Designing a nanobody against a DUF3768 domain-containing protein

The target, a DUF3768 domain-containing protein from Pseudomonadota: MDTKTIRIRSLNDELRQNLAGGVAVMTPGIAAPGEEAVARIVKTIAVFDDFCNANDPHEEHDFGSFEAEGHTIFFKIDLYKKPNVKDANGEPVVTRGLTIMLANEY

The starting nanobody, numbered sequentially along its chain: QVQLVESGGGLVRTGGSLRLSCAASGSSSRLFVVKWYRQAPGLQREWIATIFSDGFQRYASSVEGRFTGSRENEETVYLYLNNLEPEDTAVYYCEVLYFPPFSYYWGQGTQVTVSS

Every structure and every effect on binding described here is a computed prediction, and none has been measured.

Does R30K, in the binder's CDR1, help or hurt? Neither, by prediction, so the starting design remains the parent. Arg30 forms a salt bridge with the target's Glu35, and lysine forms it too. Either long, positive side chain seems to serve.

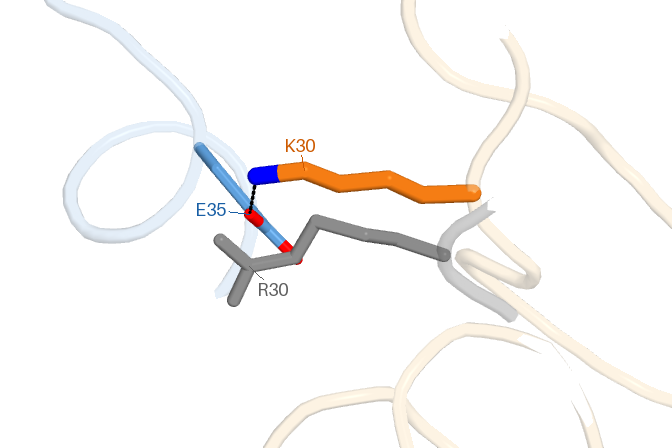
R30K beside the target's Glu35, with the old side chain gray, the new one orange and target residues blue. Each close-up shows one of several predicted models, with close polar atoms joined by dashes; the text follows the consensus of the predictions, so the two can differ.

How does predicted affinity change with Y104I, in CDR3? It falls, and the parent stays. Tyr104 lies against the target's strand residues Val23 and Ala24 and hydrogen-bonds to the Ala24 backbone. The isoleucine candidate cannot be placed reliably, so we can only suspect that a side chain branching close to its backbone fits poorly here.

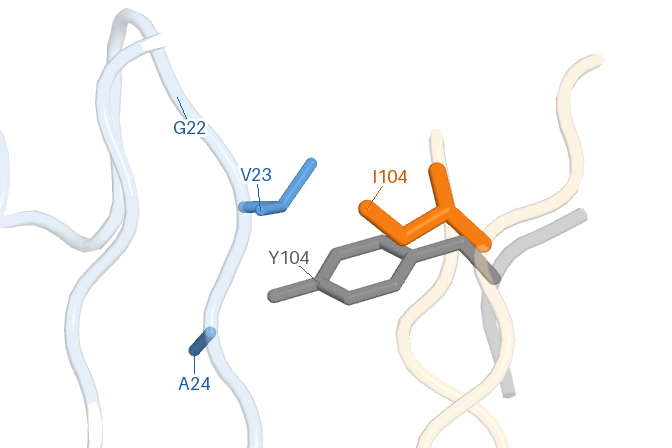
Y104I with the target's Gly22, Val23 and Ala24.

Does R30Y/T50N/D54W strengthen or weaken the complex? It is predicted to weaken it greatly, leaving no trustworthy binding position. In the parent, Arg30 pairs with the target's Glu35, Thr50 nestles against the target's Asn18 and hydrogen-bonds to its backbone, and Asp54 grazes the target's Lys43. Tyrosine cannot make a salt bridge, but any of these mutations could be responsible.

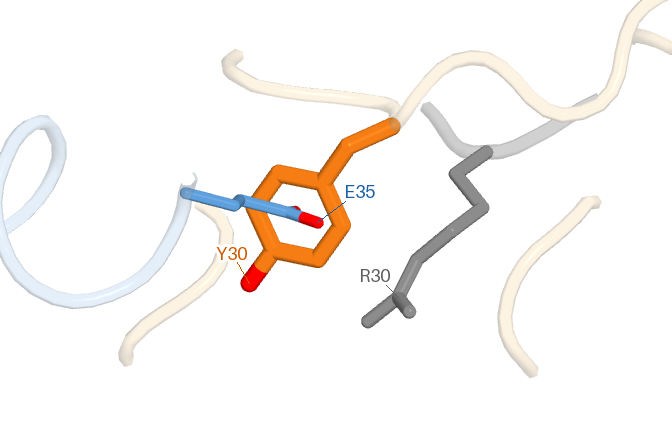
R30Y near the target's Glu35, with the candidate laid onto the parent's pose.

Does Q57T, in CDR2, help or hurt? It is predicted to help, and this candidate becomes the parent. Neither glutamine nor threonine touches the target consistently, so local contacts do not explain the gain. Elsewhere, the binder's Phe102 now reaches the target's Val38, which may reflect a small shift in how the nanobody sits.

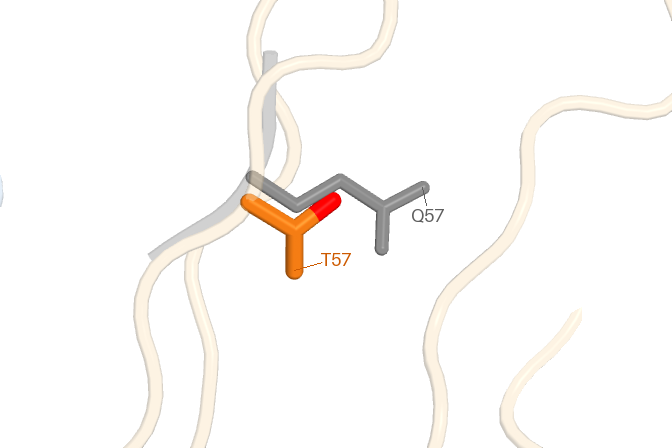
Q57T, with no target residue close enough to be drawn.

What happens to predicted affinity with F32V/T50S/S53V? It drops steeply, and the candidate's placement is uncertain. The parent's Phe32 covers Glu35, Val38 and Ala39 on a target helix, Thr50 holds the target's Asn18, and Ser53 brushes the target's Ala39. Shrinking the first two side chains could cost close packing, though this candidate cannot apportion the loss.

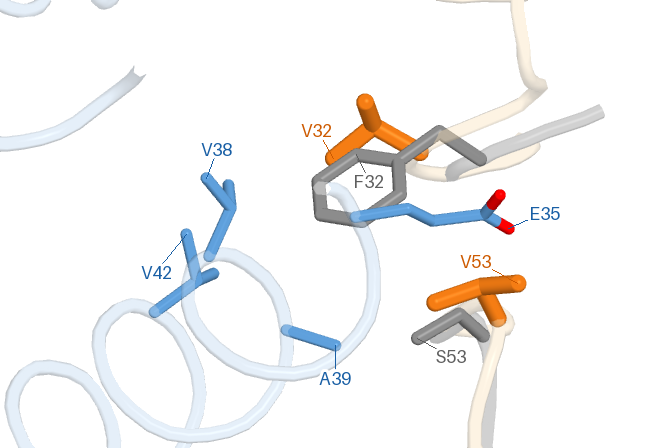
F32V and S53V with the target's Glu35, Val38, Ala39 and Val42.

Does F32M/F52S/F102W strengthen or weaken the complex? The modelled complex is far weaker, with no dependable arrangement. Besides Phe32 and its helix contacts, this replaces Phe52, which rests on the target's Leu19, Val42 and Ala46, and Phe102, which spans the target's Ala24, Val25, Met26 and Val38. These rings probably fit the largely nonpolar surface closely, but we cannot say which mutation matters most.

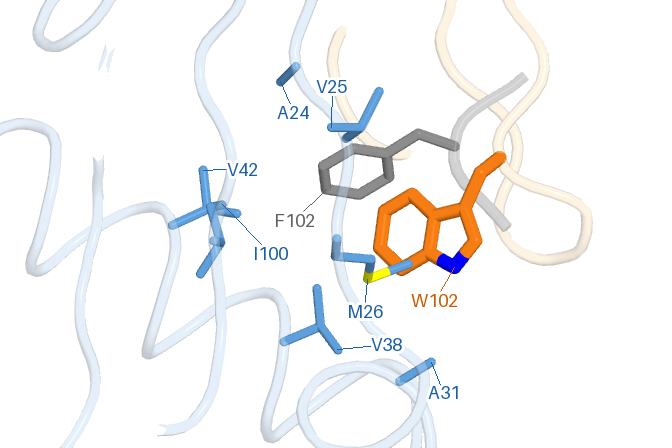
F102W, laid onto the parent's pose, among target residues including Ala24, Val25, Met26 and Val38.

Does F56R, in CDR2, help or hurt? It hurts badly in the prediction, which no longer settles on a binding position. Phe56 leans against the target's Lys43. A ring can lie along a lysine's hydrocarbon stem, whereas arginine brings another positive charge, so repulsion is a plausible cause.

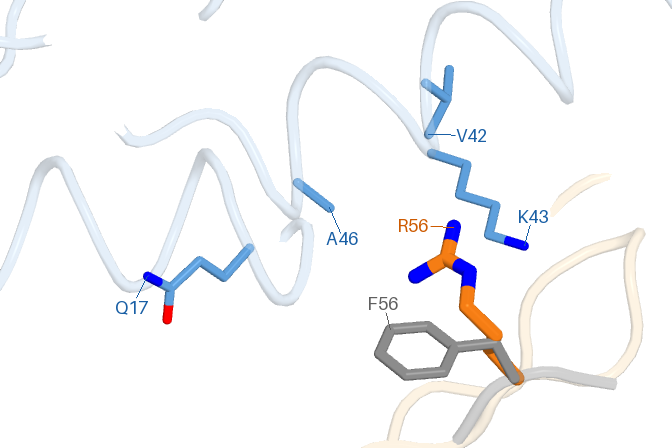
F56R with the target's Gln17, Val42, Lys43 and Ala46.

Which way does predicted affinity move with S53R, also in CDR2? It rises sharply, giving us a new parent. Serine only skimmed the target's Ala39. Arginine lies against that alanine and forms salt bridges with the target's Glu35 and Glu36. Its length and charge seem well matched to this acidic stretch of helix.

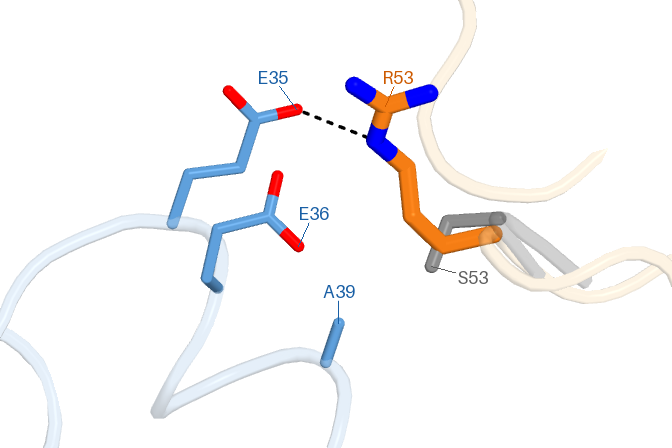
S53R with the target's Glu35, Glu36 and Ala39.

Does T50S, on its own, strengthen or weaken the complex? It weakens the predicted complex, and we keep threonine. Serine preserves the hydrogen bond to the backbone of the target's Asn18 but loses the packing against that residue. Although the binder's Arg53 gains packing against the target's Glu35, this apparently does not make up for threonine's missing methyl group.

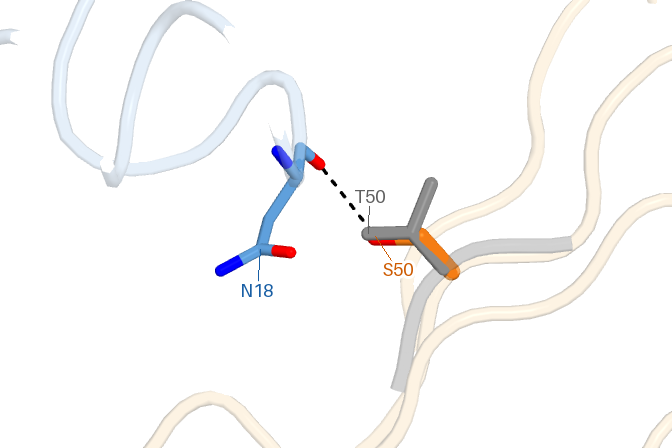
T50S beside the target's Asn18.

Does P100E/S103R/Y104M, all in CDR3, help or hurt? It helps predicted binding, and all three mutations carry forward. Binder positions 100 and 103 make no lasting target contact before or after. Met104 still meets the target's Val23 but lacks tyrosine's hydrogen bond to Ala24. The binder's Phe52, Phe99 and Phe102 also lose touch with the target's Leu19, Ala31 and Val38, respectively. The contacts do not explain the gain, and no single mutation can be credited.

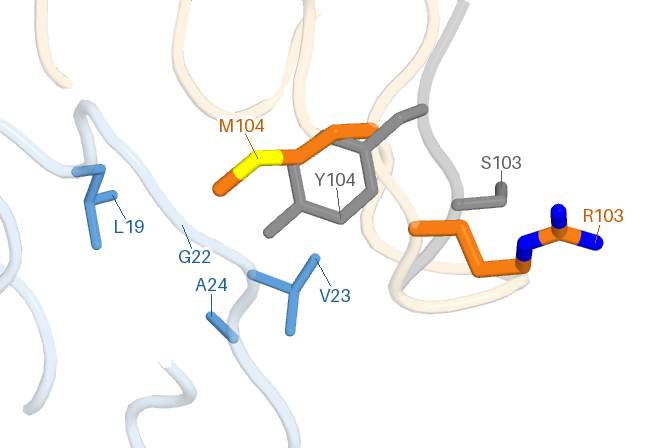
Y104M and S103R with the target's Leu19, Gly22, Val23 and Ala24.

What does R58G, in CDR2, do to predicted affinity? It lowers it greatly. Arg58 hydrogen-bonds to the target's Gln17 and Asn18 and lies along Gln17, whereas glycine makes only glancing contact with Asn18. The binder's Phe56 also comes away from the target's Val47. The arginine seems to anchor this polar part of the site.

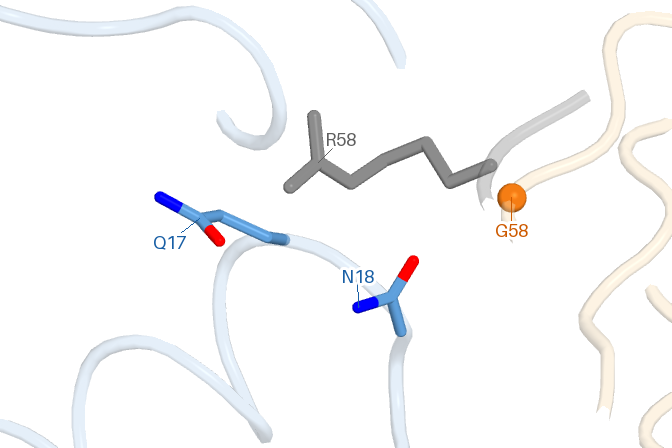
R58G with the target's Gln17 and Asn18.

Does R53H/D54Q/R58D strengthen or weaken the complex? It is expected to weaken it severely, and no credible placement emerges. In the parent, Arg53 pairs with the target's Glu35 and Glu36, Asp54 now forms a salt bridge with the target's Lys43, and Arg58 holds the target's Gln17 and Asn18. Removing or reversing these charges probably spoils the match, though their effects cannot be separated.

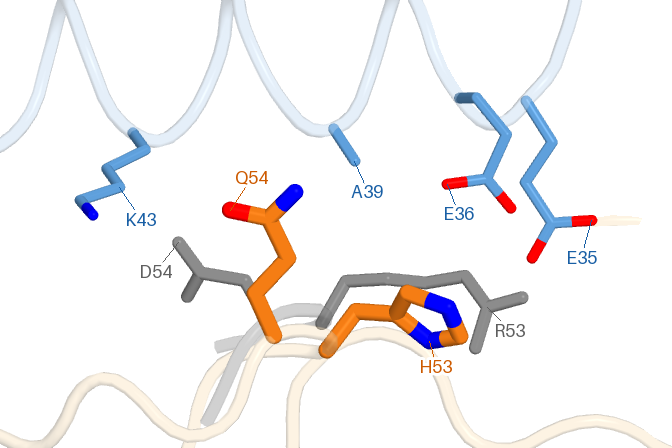
R53H and D54Q, laid onto the parent's pose, with the target's Glu35, Glu36, Ala39 and Lys43.

Does T50D help or hurt? It is predicted to hurt a great deal, leaving the binder's position in doubt. Threonine offers a hydroxyl to the backbone of the target's Asn18, along with close packing. Aspartate lacks both hydroxyl and methyl, and its charge may be costly to bury.

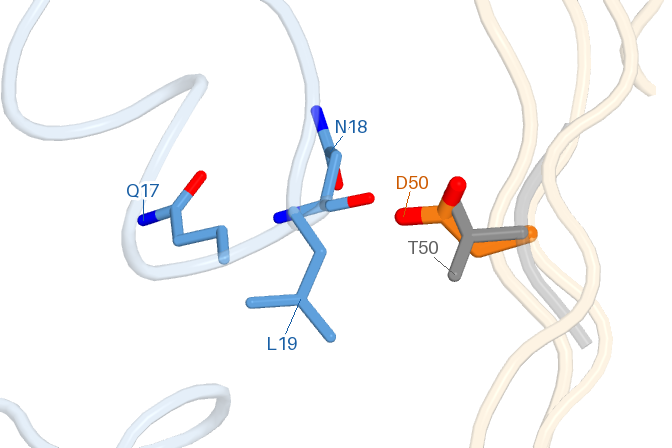
T50D, laid onto the parent's pose, with the target's Gln17, Asn18 and Leu19.

How does predicted affinity respond to R53S/E100P/M104F? It falls a long way. Ser53 merely grazes the target's Ala39, giving up the salt bridges to Glu35 and Glu36. Binder position 100 still has no stable target contact, and Phe104 meets the target's Val23 as methionine did. The binder's Phe52 regains the target's Leu19, while Arg58 loses its packing against the target's Gln17. Given what S53R did alone, its reversal is the likeliest cause, though the other mutations may contribute.

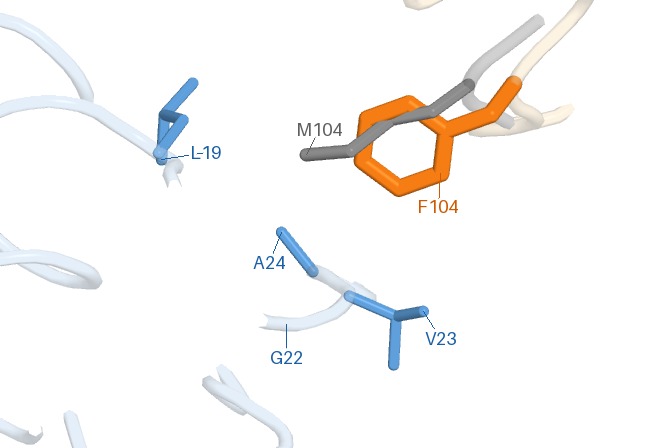
M104F with the target's Leu19, Gly22, Val23 and Ala24.

Does R58I strengthen or weaken the complex? It greatly weakens the computed complex. Isoleucine only brushes the target's Gln17 and Ala46, and arginine's hydrogen bonds to Gln17 and Asn18 are gone. Taken with the glycine result, this suggests that the position needs reach and hydrogen-bond donors, for which nonpolar bulk is no substitute.

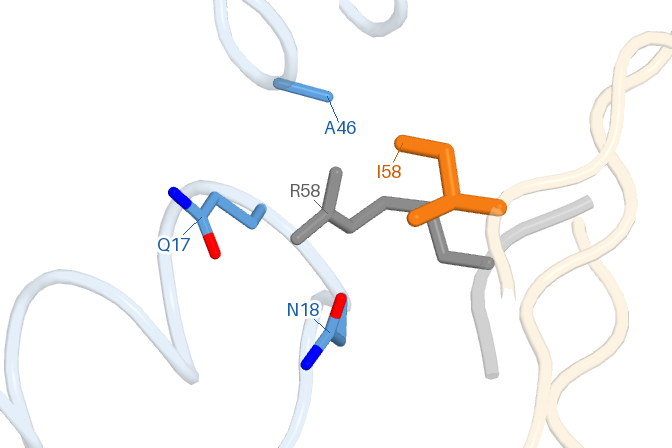
R58I with the target's Gln17, Asn18 and Ala46.

Does F32V, by itself, help or hurt? It hurts predicted binding, so the parent stays. Valine keeps the target's Ala39 and picks up Val42, but loses Glu35 and Val38, while the binder's Met104 slips off the target's Val23. The smaller side chain seems unable to cover the helix as the ring does.

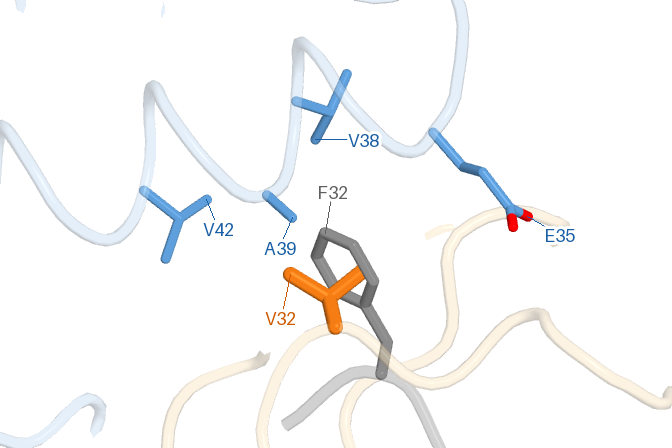
F32V with the target's Glu35, Val38, Ala39 and Val42.

The best design overall therefore carries S53R/Q57T/P100E/S103R/Y104M. It is predicted to bind far better than the start, and its interface is modelled with confidence.

Its sequence: QVQLVESGGGLVRTGGSLRLSCAASGSSSRLFVVKWYRQAPGLQREWIATIFRDGFTRYASSVEGRFTGSRENEETVYLYLNNLEPEDTAVYYCEVLYFEPFRMYWGQGTQVTVSS

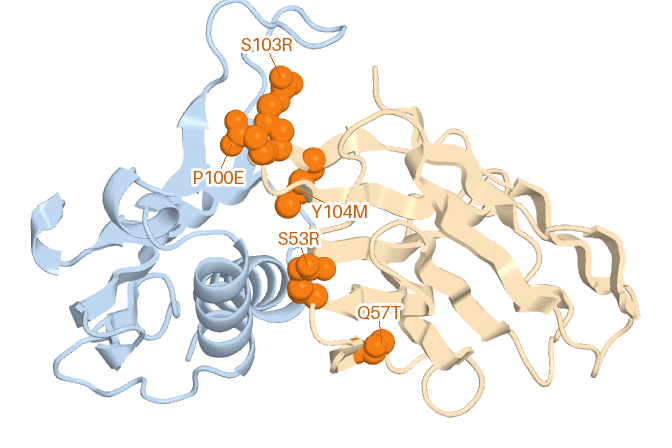
The final complex, with the target pale blue, the binder pale orange and the side chains that differ from the start as orange spheres.

So what does this target want from a binder? The predictions favor matched charges along its helix: arginine at binder position 53 for the target's Glu35 and Glu36, and arginine or lysine at 30 for Glu35. The binder's Asp54 complements the target's Lys43, though it was never changed alone. At the target's Gln17 and Asn18, they favor a long hydrogen-bond donor, Arg58, and a snug hydroxyl-bearing residue, Thr50.

They also favor aromatic cover of the helix by the binder's Phe32 and Phe56. Phe52 shares that surface, and Phe99 and Phe102 reach the target's strand around Met26, but none of these three was tested singly. The binder's Val33, Lys35 and Trp47, never varied, meet the target from Asn18 to Ala20. Thr57 and the Glu100, Arg103 and Met104 combination are favored for reasons the contacts leave unclear.

The predictions argue against shrinking the binder's Phe32 or Thr50, and against aspartate at 50, arginine at 56, glycine or isoleucine at 58, and isoleucine at 104.